The target was a 2Fe-2S ferredoxin from Rhodospirillaceae: MPKIIFYKEQGMRTEIEVQPGQTLLEVAREHDIDIEGTCEGNLACATCHLIIDKDWSSKIPQATEDERDMLDLVNGLTVNSRLGCQIKVTDDLNGLIVFVPVAC

The starting binder was a nanobody of 123 residues: QVQLVESGGGLVQAGGSLRLSCAASGFTGKIIETGWYRQAPGKEREFVAAILEFIDHPYYADSVKGRFTISRDNAKNTVYLQMNSLKPEDTAVYYCAVDEGKPGNSPGVKTYWGQGTQVTVSS

The two are predicted to dock like this:
Amino acid sequence: MPKIIFYKEQGMRTEIEVQPGQTLLEVAREHDIDIEGTCEGNLACATCHLIIDKDWSSKIPQATEDERDMLDLVNGLTVNSRLGCQIKVTDDLNGLIVFVPVAC
Amino acid sequence: QVQLVESGGGLVQAGGSLRLSCAASGFTGKIIETGWYRQAPGKEREFVAAILEFIDHPYYADSVKGRFTISRDNAKNTVYLQMNSLKPEDTAVYYCAVDEGKPGNSPGVKTYWGQGTQVTVSS
Repeated sequence: MPKIIFYKEQGMRTEIEVQPGQTLLEVAREHDIDIEGTCEGNLACATCHLIIDKDWSSKIPQATEDERDMLDLVNGLTVNSRLGCQIKVTDDLNGLIVFVPVAC
Repeated sequence: QVQLVESGGGLVQAGGSLRLSCAASGFTGKIIETGWYRQAPGKEREFVAAILEFIDHPYYADSVKGRFTISRDNAKNTVYLQMNSLKPEDTAVYYCAVDEGKPGNSPGVKTYWGQGTQVTVSS
């Protein structure tokens, strides 16, 4: 099963073994990772903002125009920012590290 | 062999500036985070500032926000802490520490620590 690592400030990290097919938002919610995701995972809001390890960006499908438009609402947007509801875990993502930004 | 070498400490008057360096060598794994911690006599070690290197994200303790800036020089494998507007309460031994983010370890545990550099701020 692929392992996903959620990293927070001050070395706070959680490693989770994930069934393929779940989104990063769903995984985070099931394991009490403090993401402000209030949307239902349908690209309805920008509250599931995650920052992807810069070494992994090419292995994840690019954000759609709709996702990029929603990301424009995010505080602290980076070139590696994605919405957690838009990334489904696959076996190819084993070892992926994502950062959970601190809410403003 | 992994080494972290701090430098740049010294004696400075209140309101002055110092720049600390943490030079890293011998790492074969991925560095997730490099941070600065300090310990004053009779006190526990406390967090100062860190940079999450895998996404280039700096963050700070409230007591130093706006005065201290952490940065990295990728070409030199060196992390810097620019300390401005220094106060006597900033007097401490400053340590750098690295987290390789190894799976299955306790949260917040640093993998390697430097030897420390003394910073003394006189009134």

Residues are numbered sequentially along each chain, without an antibody numbering scheme. Every structure and binding outcome here was computed rather than measured.

The site lay across several of the target's strands and their neighbouring loops. Target Y7, I51, I97 and F99 formed a hydrophobic centre, with the Q10–G11 loop and R13 along one edge and the charged D53, K54 and D55 along another. The binder's CDR2 covered the centre with L52, F54 and I55. Its CDR1 residue K30 formed salt bridges with target D53 and D55, and its CDR3 residue D99 hydrogen bonded to target Y7.

## Design 1: I32->T + N105->S

With I32->T + N105->S introduced, the predicted verdict for binding was improvement. In CDR1, threonine kept isoleucine's packing against target Y7 and added a hydrogen bond to it, as suits a small, branched, polar residue. In CDR3, N105 had lacked a steady partner, whereas the backbone of S105 bonded to target N94. The pose also shifted, and neither mutation can take the credit alone. Both were carried forward.

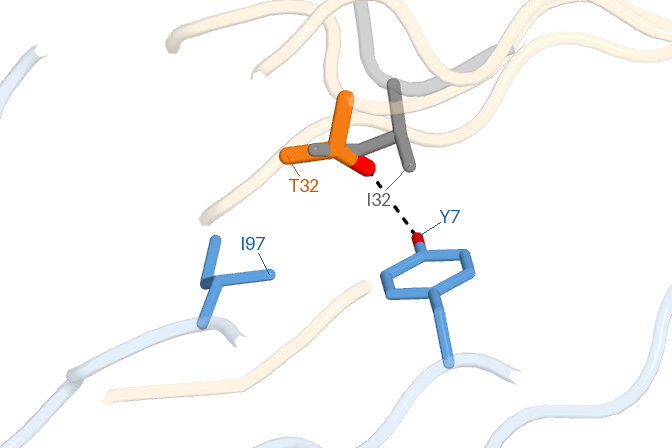
I32->T, with the old side chain in gray, the new one in orange, and target Y7 and I97 in blue. The close-ups each come from a single predicted structure, whose polar contacts are dashed; the text counts only contacts that most of the models share.

## Design 2: G108->P

The G108->P change was about neutral for predicted binding. This CDR3 glycine had only grazed target K3, I5 and E15, while proline packed against E15. Gains and losses elsewhere may have cancelled out: binder E33 found a salt bridge with target R13, for example, but binder S105 let go of target N94. Glycine stayed.

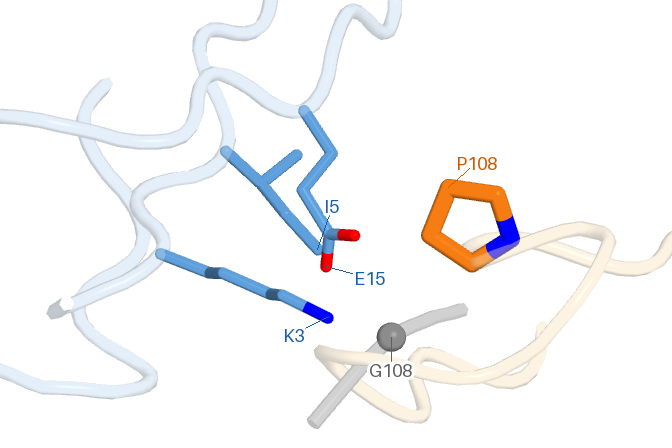
G108->P beside target K3, I5 and E15.

## Design 3: G101->Y

For G101->Y, the direction of predicted binding was upward. Glycine at this CDR3 position had made no lasting contact in the best design so far. Tyrosine lay against target I5, G95 and I97 and hydrogen bonded to the backbone of G95. Its ring probably covered hydrophobic surface that glycine had left bare, and the mutation was kept.

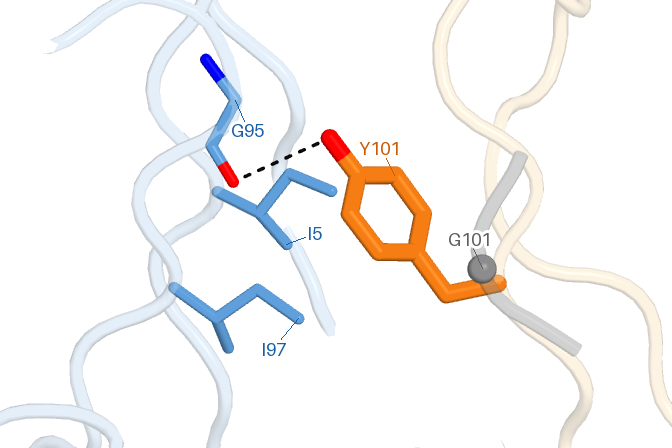
G101->Y with target I5, G95 and I97.

## Design 4: G108->N

What G108->N did, basically, was reduce predicted binding sharply. In the best design so far, the glycine's backbone bonded to target E15. With asparagine, the binder could not be placed with confidence, so there were no reliable contacts to explain the loss. The mutation was dropped.

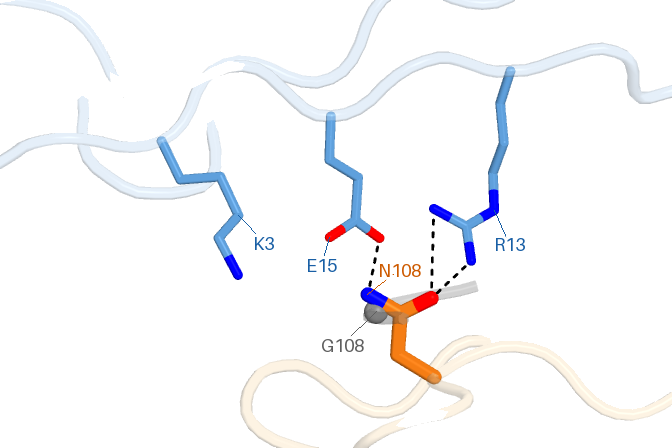
G108->N near target K3, R13 and E15.

## Design 5: F54->Y + G104->D

When F54->Y + G104->D was applied, predicted binding went far down. Binder F54 had nestled among target Y7, D53, I97, V98 and F99. Tyrosine kept most of that packing but lost V98, while binder E33 and L52 stopped packing against target Y7. In CDR3, D104 only brushed target N94, where glycine had had no steady contact. An extra hydroxyl may sit poorly in the hydrophobic centre, though the aspartate could also be responsible. Neither was kept.

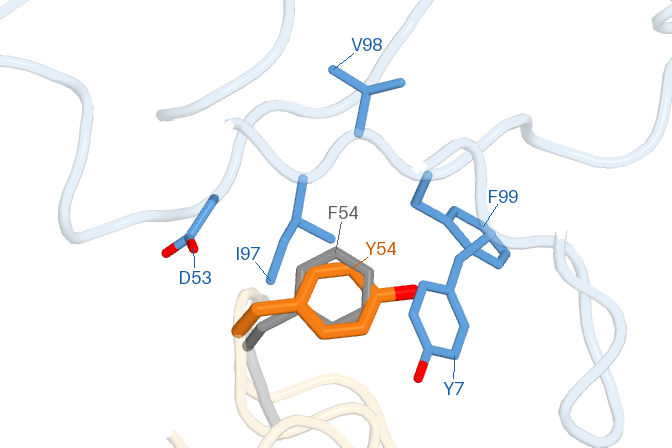
F54->Y among target Y7, D53, I97, V98 and F99.

## Design 6: Y59->R + V109->Y

The computed verdict on Y59->R + V109->Y was weaker binding. In CDR2, Y59 had rested on target E9 and Q10 and bonded to the backbone of Q10, but arginine hardly engaged them. In CDR3, Y109 retained valine's packing against target R13 while losing its backbone hydrogen bonds to R13 and E15. Either loss could explain the result, and both mutations were discarded.

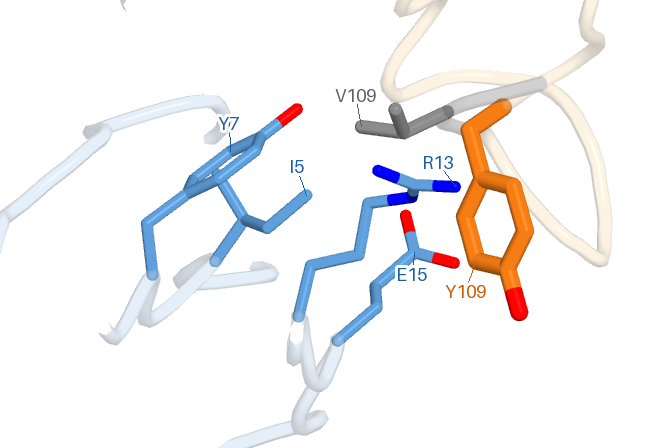
V109->Y with target I5, Y7, R13 and E15.

## Design 7: P107->N

The P107->N change hurt predicted binding. This CDR3 proline had only skimmed target E15, and asparagine found no steady partner, so direct contacts explain little. Proline may have helped shape the loop, since binder Y101 also lost its bond to target G95. Proline was retained.

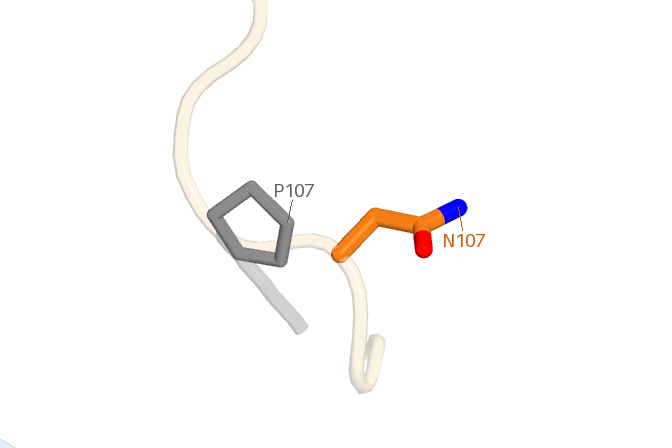
P107->N, with the old binder laid onto the new pose and no target residue close enough to draw.

## Design 8: L52->R

For L52->R, modelled binding pointed steeply downward. The CDR2 leucine had packed against target Y7 and F99. Arginine still met F99 and reached the backbone of target K8 with a hydrogen bond, but it gave up Y7. That bond was probably poor compensation for bringing a charge onto an aromatic patch. Leucine stayed.

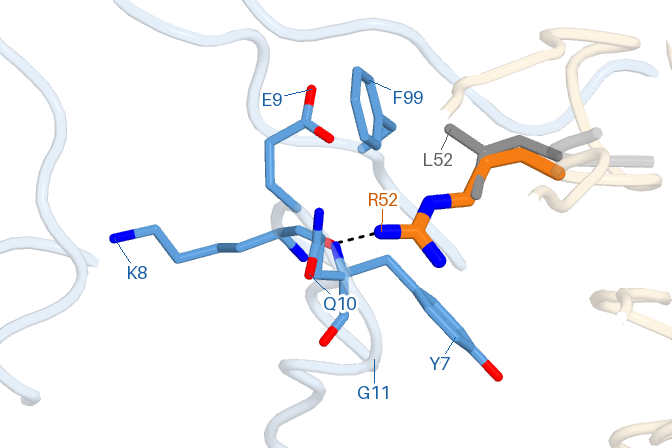
L52->R with target Y7 through G11 and F99.

## Design 9: Y101->R

What Y101->R did was greatly reduce predicted binding. Tyrosine had covered target I5, G95 and I97, whereas the arginine variant had no dependable pose. A flexible, charged side chain may be a poor substitute on that surface, though no new contacts could confirm it. The mutation was rejected.

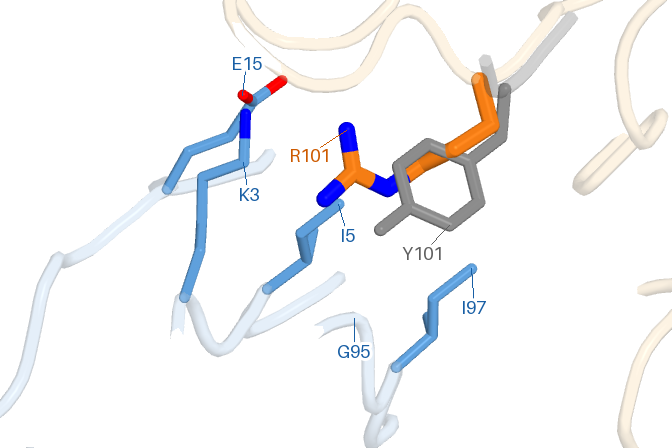
Y101->R laid onto the earlier design's pose, near target K3, I5, E15, G95 and I97.

## Design 10: F54->L + Y101->H

With F54->L + Y101->H applied, expected binding fell a long way. The binder took a different pose. Its L54 left the hydrophobic centre for target G76 and P101, and its H101 left the patch around target I5 to contact D72, G76 and L77. Shrinking both aromatic side chains may have removed what held the original pose, but their effects cannot be separated. Neither went forward.

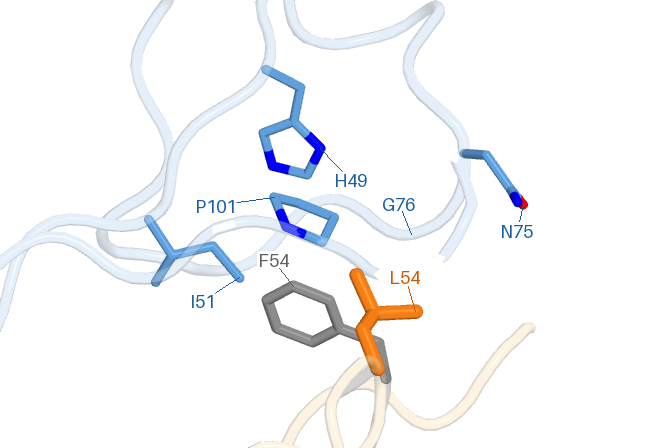
F54->L, with the old binder laid onto the new pose, near target H49, I51, N75, G76 and P101.

## Design 11: E33->R

Once E33->R was introduced, the verdict was stronger predicted binding. The CDR1 glutamate had packed against target Y7 and hydrogen bonded to it and to the backbone of G11. Arginine lay along target Y7 and G11 and bonded to the backbones of G11 and M12. Its side chain suits backbone carbonyls, but it also brought a positive charge near target R13, and binder F54 rearranged its contacts, so the source of the gain was unclear. This became the best design so far.

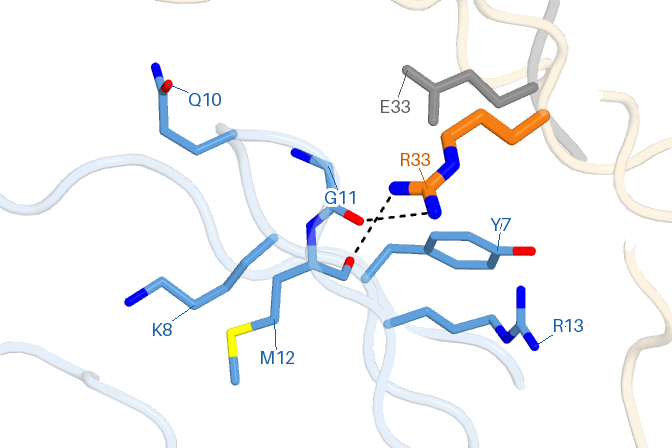
E33->R alongside target Y7, G11, M12 and R13.

## Design 12: K30->R

The K30->R change made little difference to predicted binding. Arginine formed the same salt bridges as lysine, with target D53 and D55, while coming close to the like charge of target K54. Either positive side chain seemed to serve this acidic edge, and lysine remained.

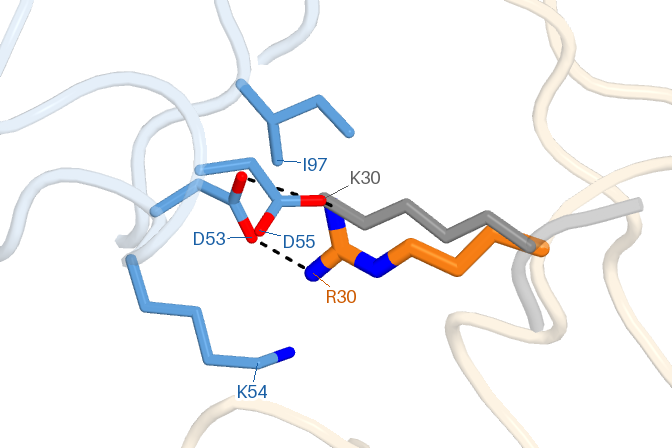
K30->R with target D53, K54, D55 and I97.

## Design 13: G108->A

For G108->A, the computed direction of binding was downward. Glycine now sat lightly against target K3, I5 and E15, and alanine made a backbone hydrogen bond to E15. Elsewhere in CDR3, however, Y101 came off target I5 and S105 lost target N94. The loop may have been displaced, though size alone is no explanation, since proline had been tolerated earlier. Alanine was not kept.

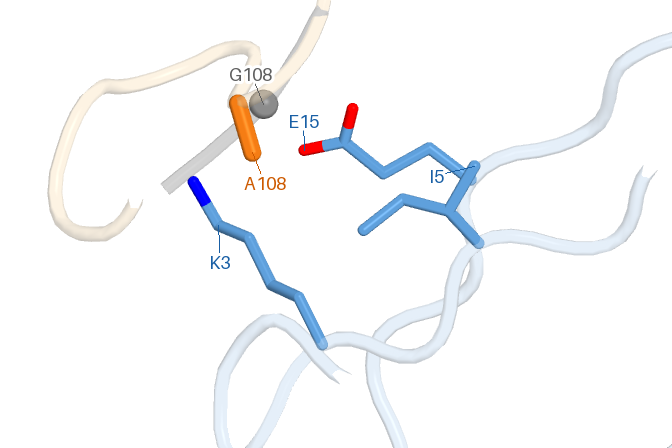
G108->A beside target K3, I5 and E15.

## Design 14: P107->E

Basically, P107->E cut predicted binding severely. In the best design so far, proline packed against target N94 and G95, with its backbone bonded to target K3. Glutamate made only glancing contact with target K3 and E15, and binder Y101 lost its bond to G95. This again suggested that proline helped seat CDR3, and it stayed.

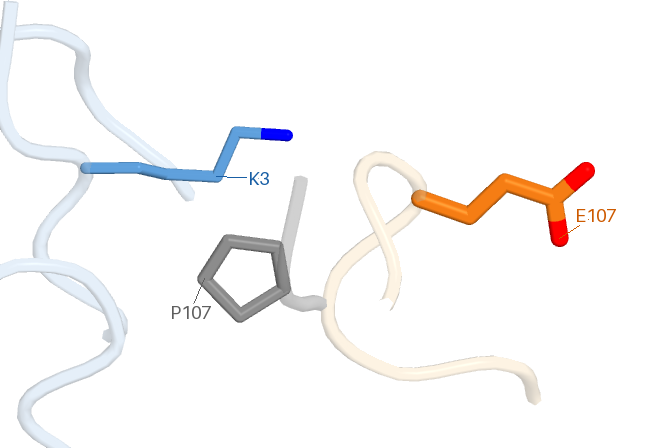
P107->E near target K3, with the old binder laid onto the new pose.

## Design 15: Y101->R

When Y101->R was applied to the binder now carrying R33, predicted binding went down. Arginine abandoned tyrosine's patch on target I5, G95 and I97, forming salt bridges with target D53 and D55 and leaning on W56. Binder K30 meanwhile lost its bridge to D53. The arginine seems to have traded useful packing for charges that already had a partner, and tyrosine was retained.

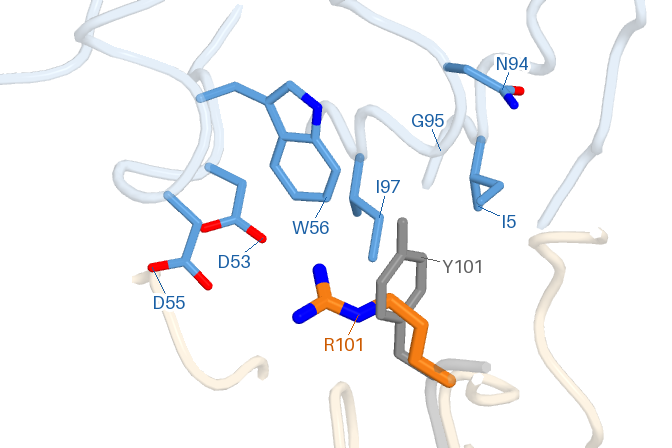
Y101->R with target I5, D53, D55, W56, G95 and I97.

## Design 16: D99->A

The predicted verdict on D99->A was a large impairment of binding. Aspartate had hydrogen bonded to target Y7 and formed a salt bridge with target R13. Alanine's side chain can do neither, and no reliable pose emerged. The acid may also have offset the repulsion between binder R33 and target R13. It stayed in place.

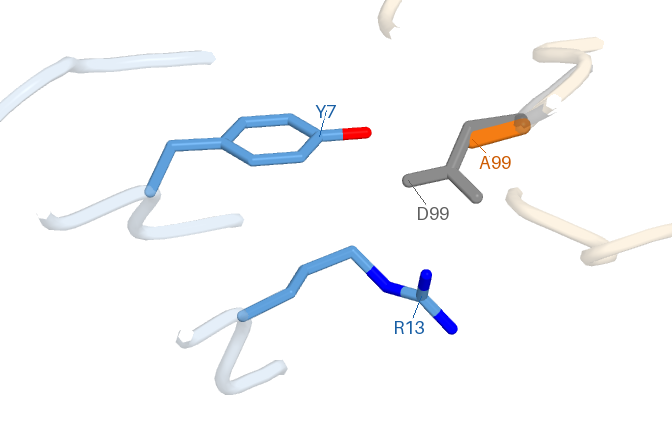
D99->A laid onto the earlier design's pose, with target Y7 and R13.

## Design 17: D99->Y + G108->S

The D99->Y + G108->S change badly hurt predicted binding. Tyrosine removed the charge that had paired with target R13, serine replaced the glycine near target E15, and the resulting pose was uncertain. Losing the aspartate could be enough, judging by D99->A, but serine's share is unknown. Both were dropped.

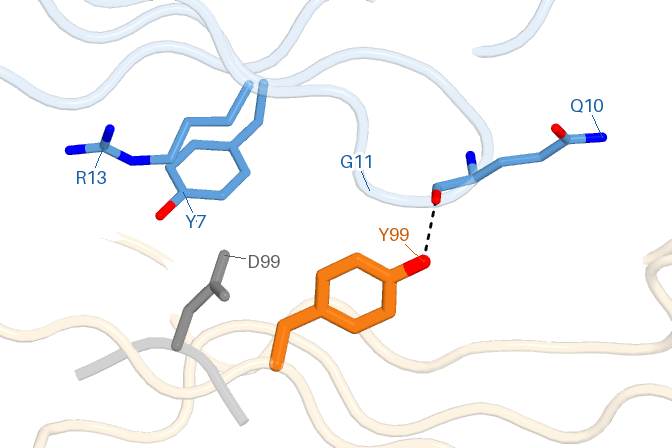
D99->Y near target Y7, Q10, G11 and R13.

## Design 18: R33->F + P107->L

With R33->F + P107->L, modelled binding headed downward. Phenylalanine packed against target Y7, Q10 and G11 but lacked arginine's hydrogen bonds to the target backbone. Leucine lost proline's hold on target N94 and G95 and scarcely reached K3 and E15. The decline fits the other replacements of P107, although neither mutation was tested alone. Neither was kept.

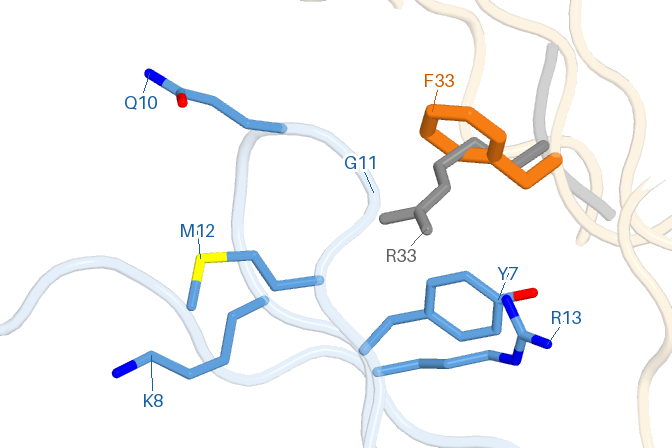
R33->F with target Y7, Q10, G11, M12 and R13.

## Design 19: R33->S

What R33->S did was leave predicted binding about as it was. Serine packed only against target Y7, giving up the bonds to G11 and M12 but also removing the positive charge beside R13. Those effects may have balanced, or the earlier gain may have come mainly from removing glutamate. Arginine stayed.

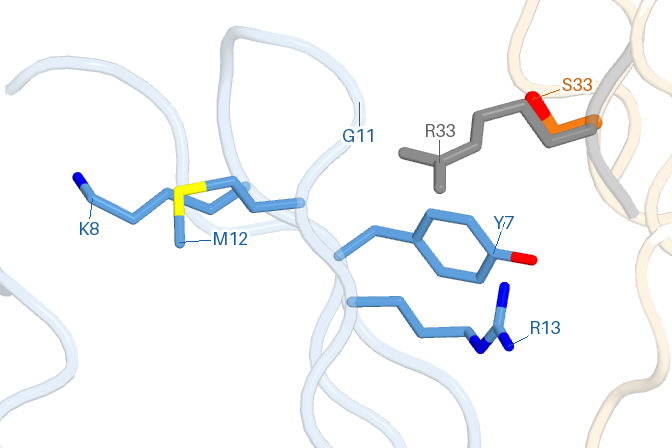
R33->S beside target Y7, K8, G11, M12 and R13.

## The final design

The best design overall was design 11, carrying I32->T + E33->R + G101->Y + N105->S. It had a confidently modelled interface and was predicted to bind far better than the starting nanobody.

Its sequence was: QVQLVESGGGLVQAGGSLRLSCAASGFTGKITRTGWYRQAPGKEREFVAAILEFIDHPYYADSVKGRFTISRDNAKNTVYLQMNSLKPEDTAVYYCAVDEYKPGSSPGVKTYWGQGTQVTVSS

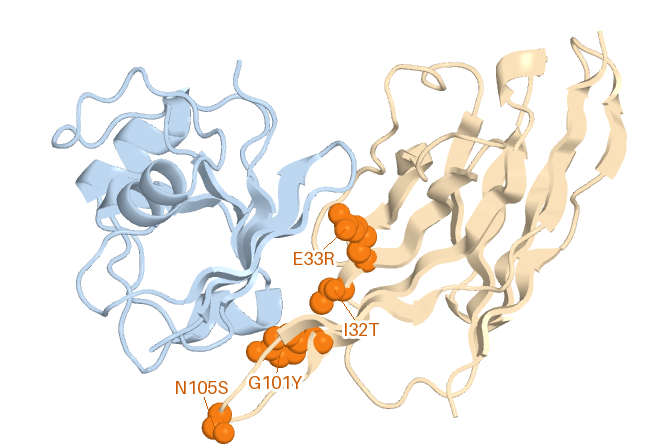
The final complex, with the target in pale blue, the binder in pale orange and side chains that differ from the start as orange spheres.

## What this target wants

The predictions favored covering the target's hydrophobic centre with nonpolar and aromatic side chains. Binder L52, F54 and I55 shared the surface around target Y7, I51, I97 and F99, and binder Y101 extended the cover to target I5 and G95.

Around that centre, they favored well-placed polar partners: aspartate at binder position 99 for target Y7 and R13, and lysine or arginine at position 30 for target D53 and D55. At binder position 33, arginine beat glutamate, and serine did about as well as arginine. Binder T32 and S105 helped as a pair. CDR3 fared best with proline at 107, and nothing tried at 108 improved on glycine.

The predictions argued against arginine at binder positions 52 or 101, against removing D99 or P107, and against asparagine or alanine at 108. They also supported keeping binder F54, Y59 and V109, with less certainty because those were changed only in pairs. Above all, they disfavored giving up hydrophobic packing to gain a new salt bridge or hydrogen bond.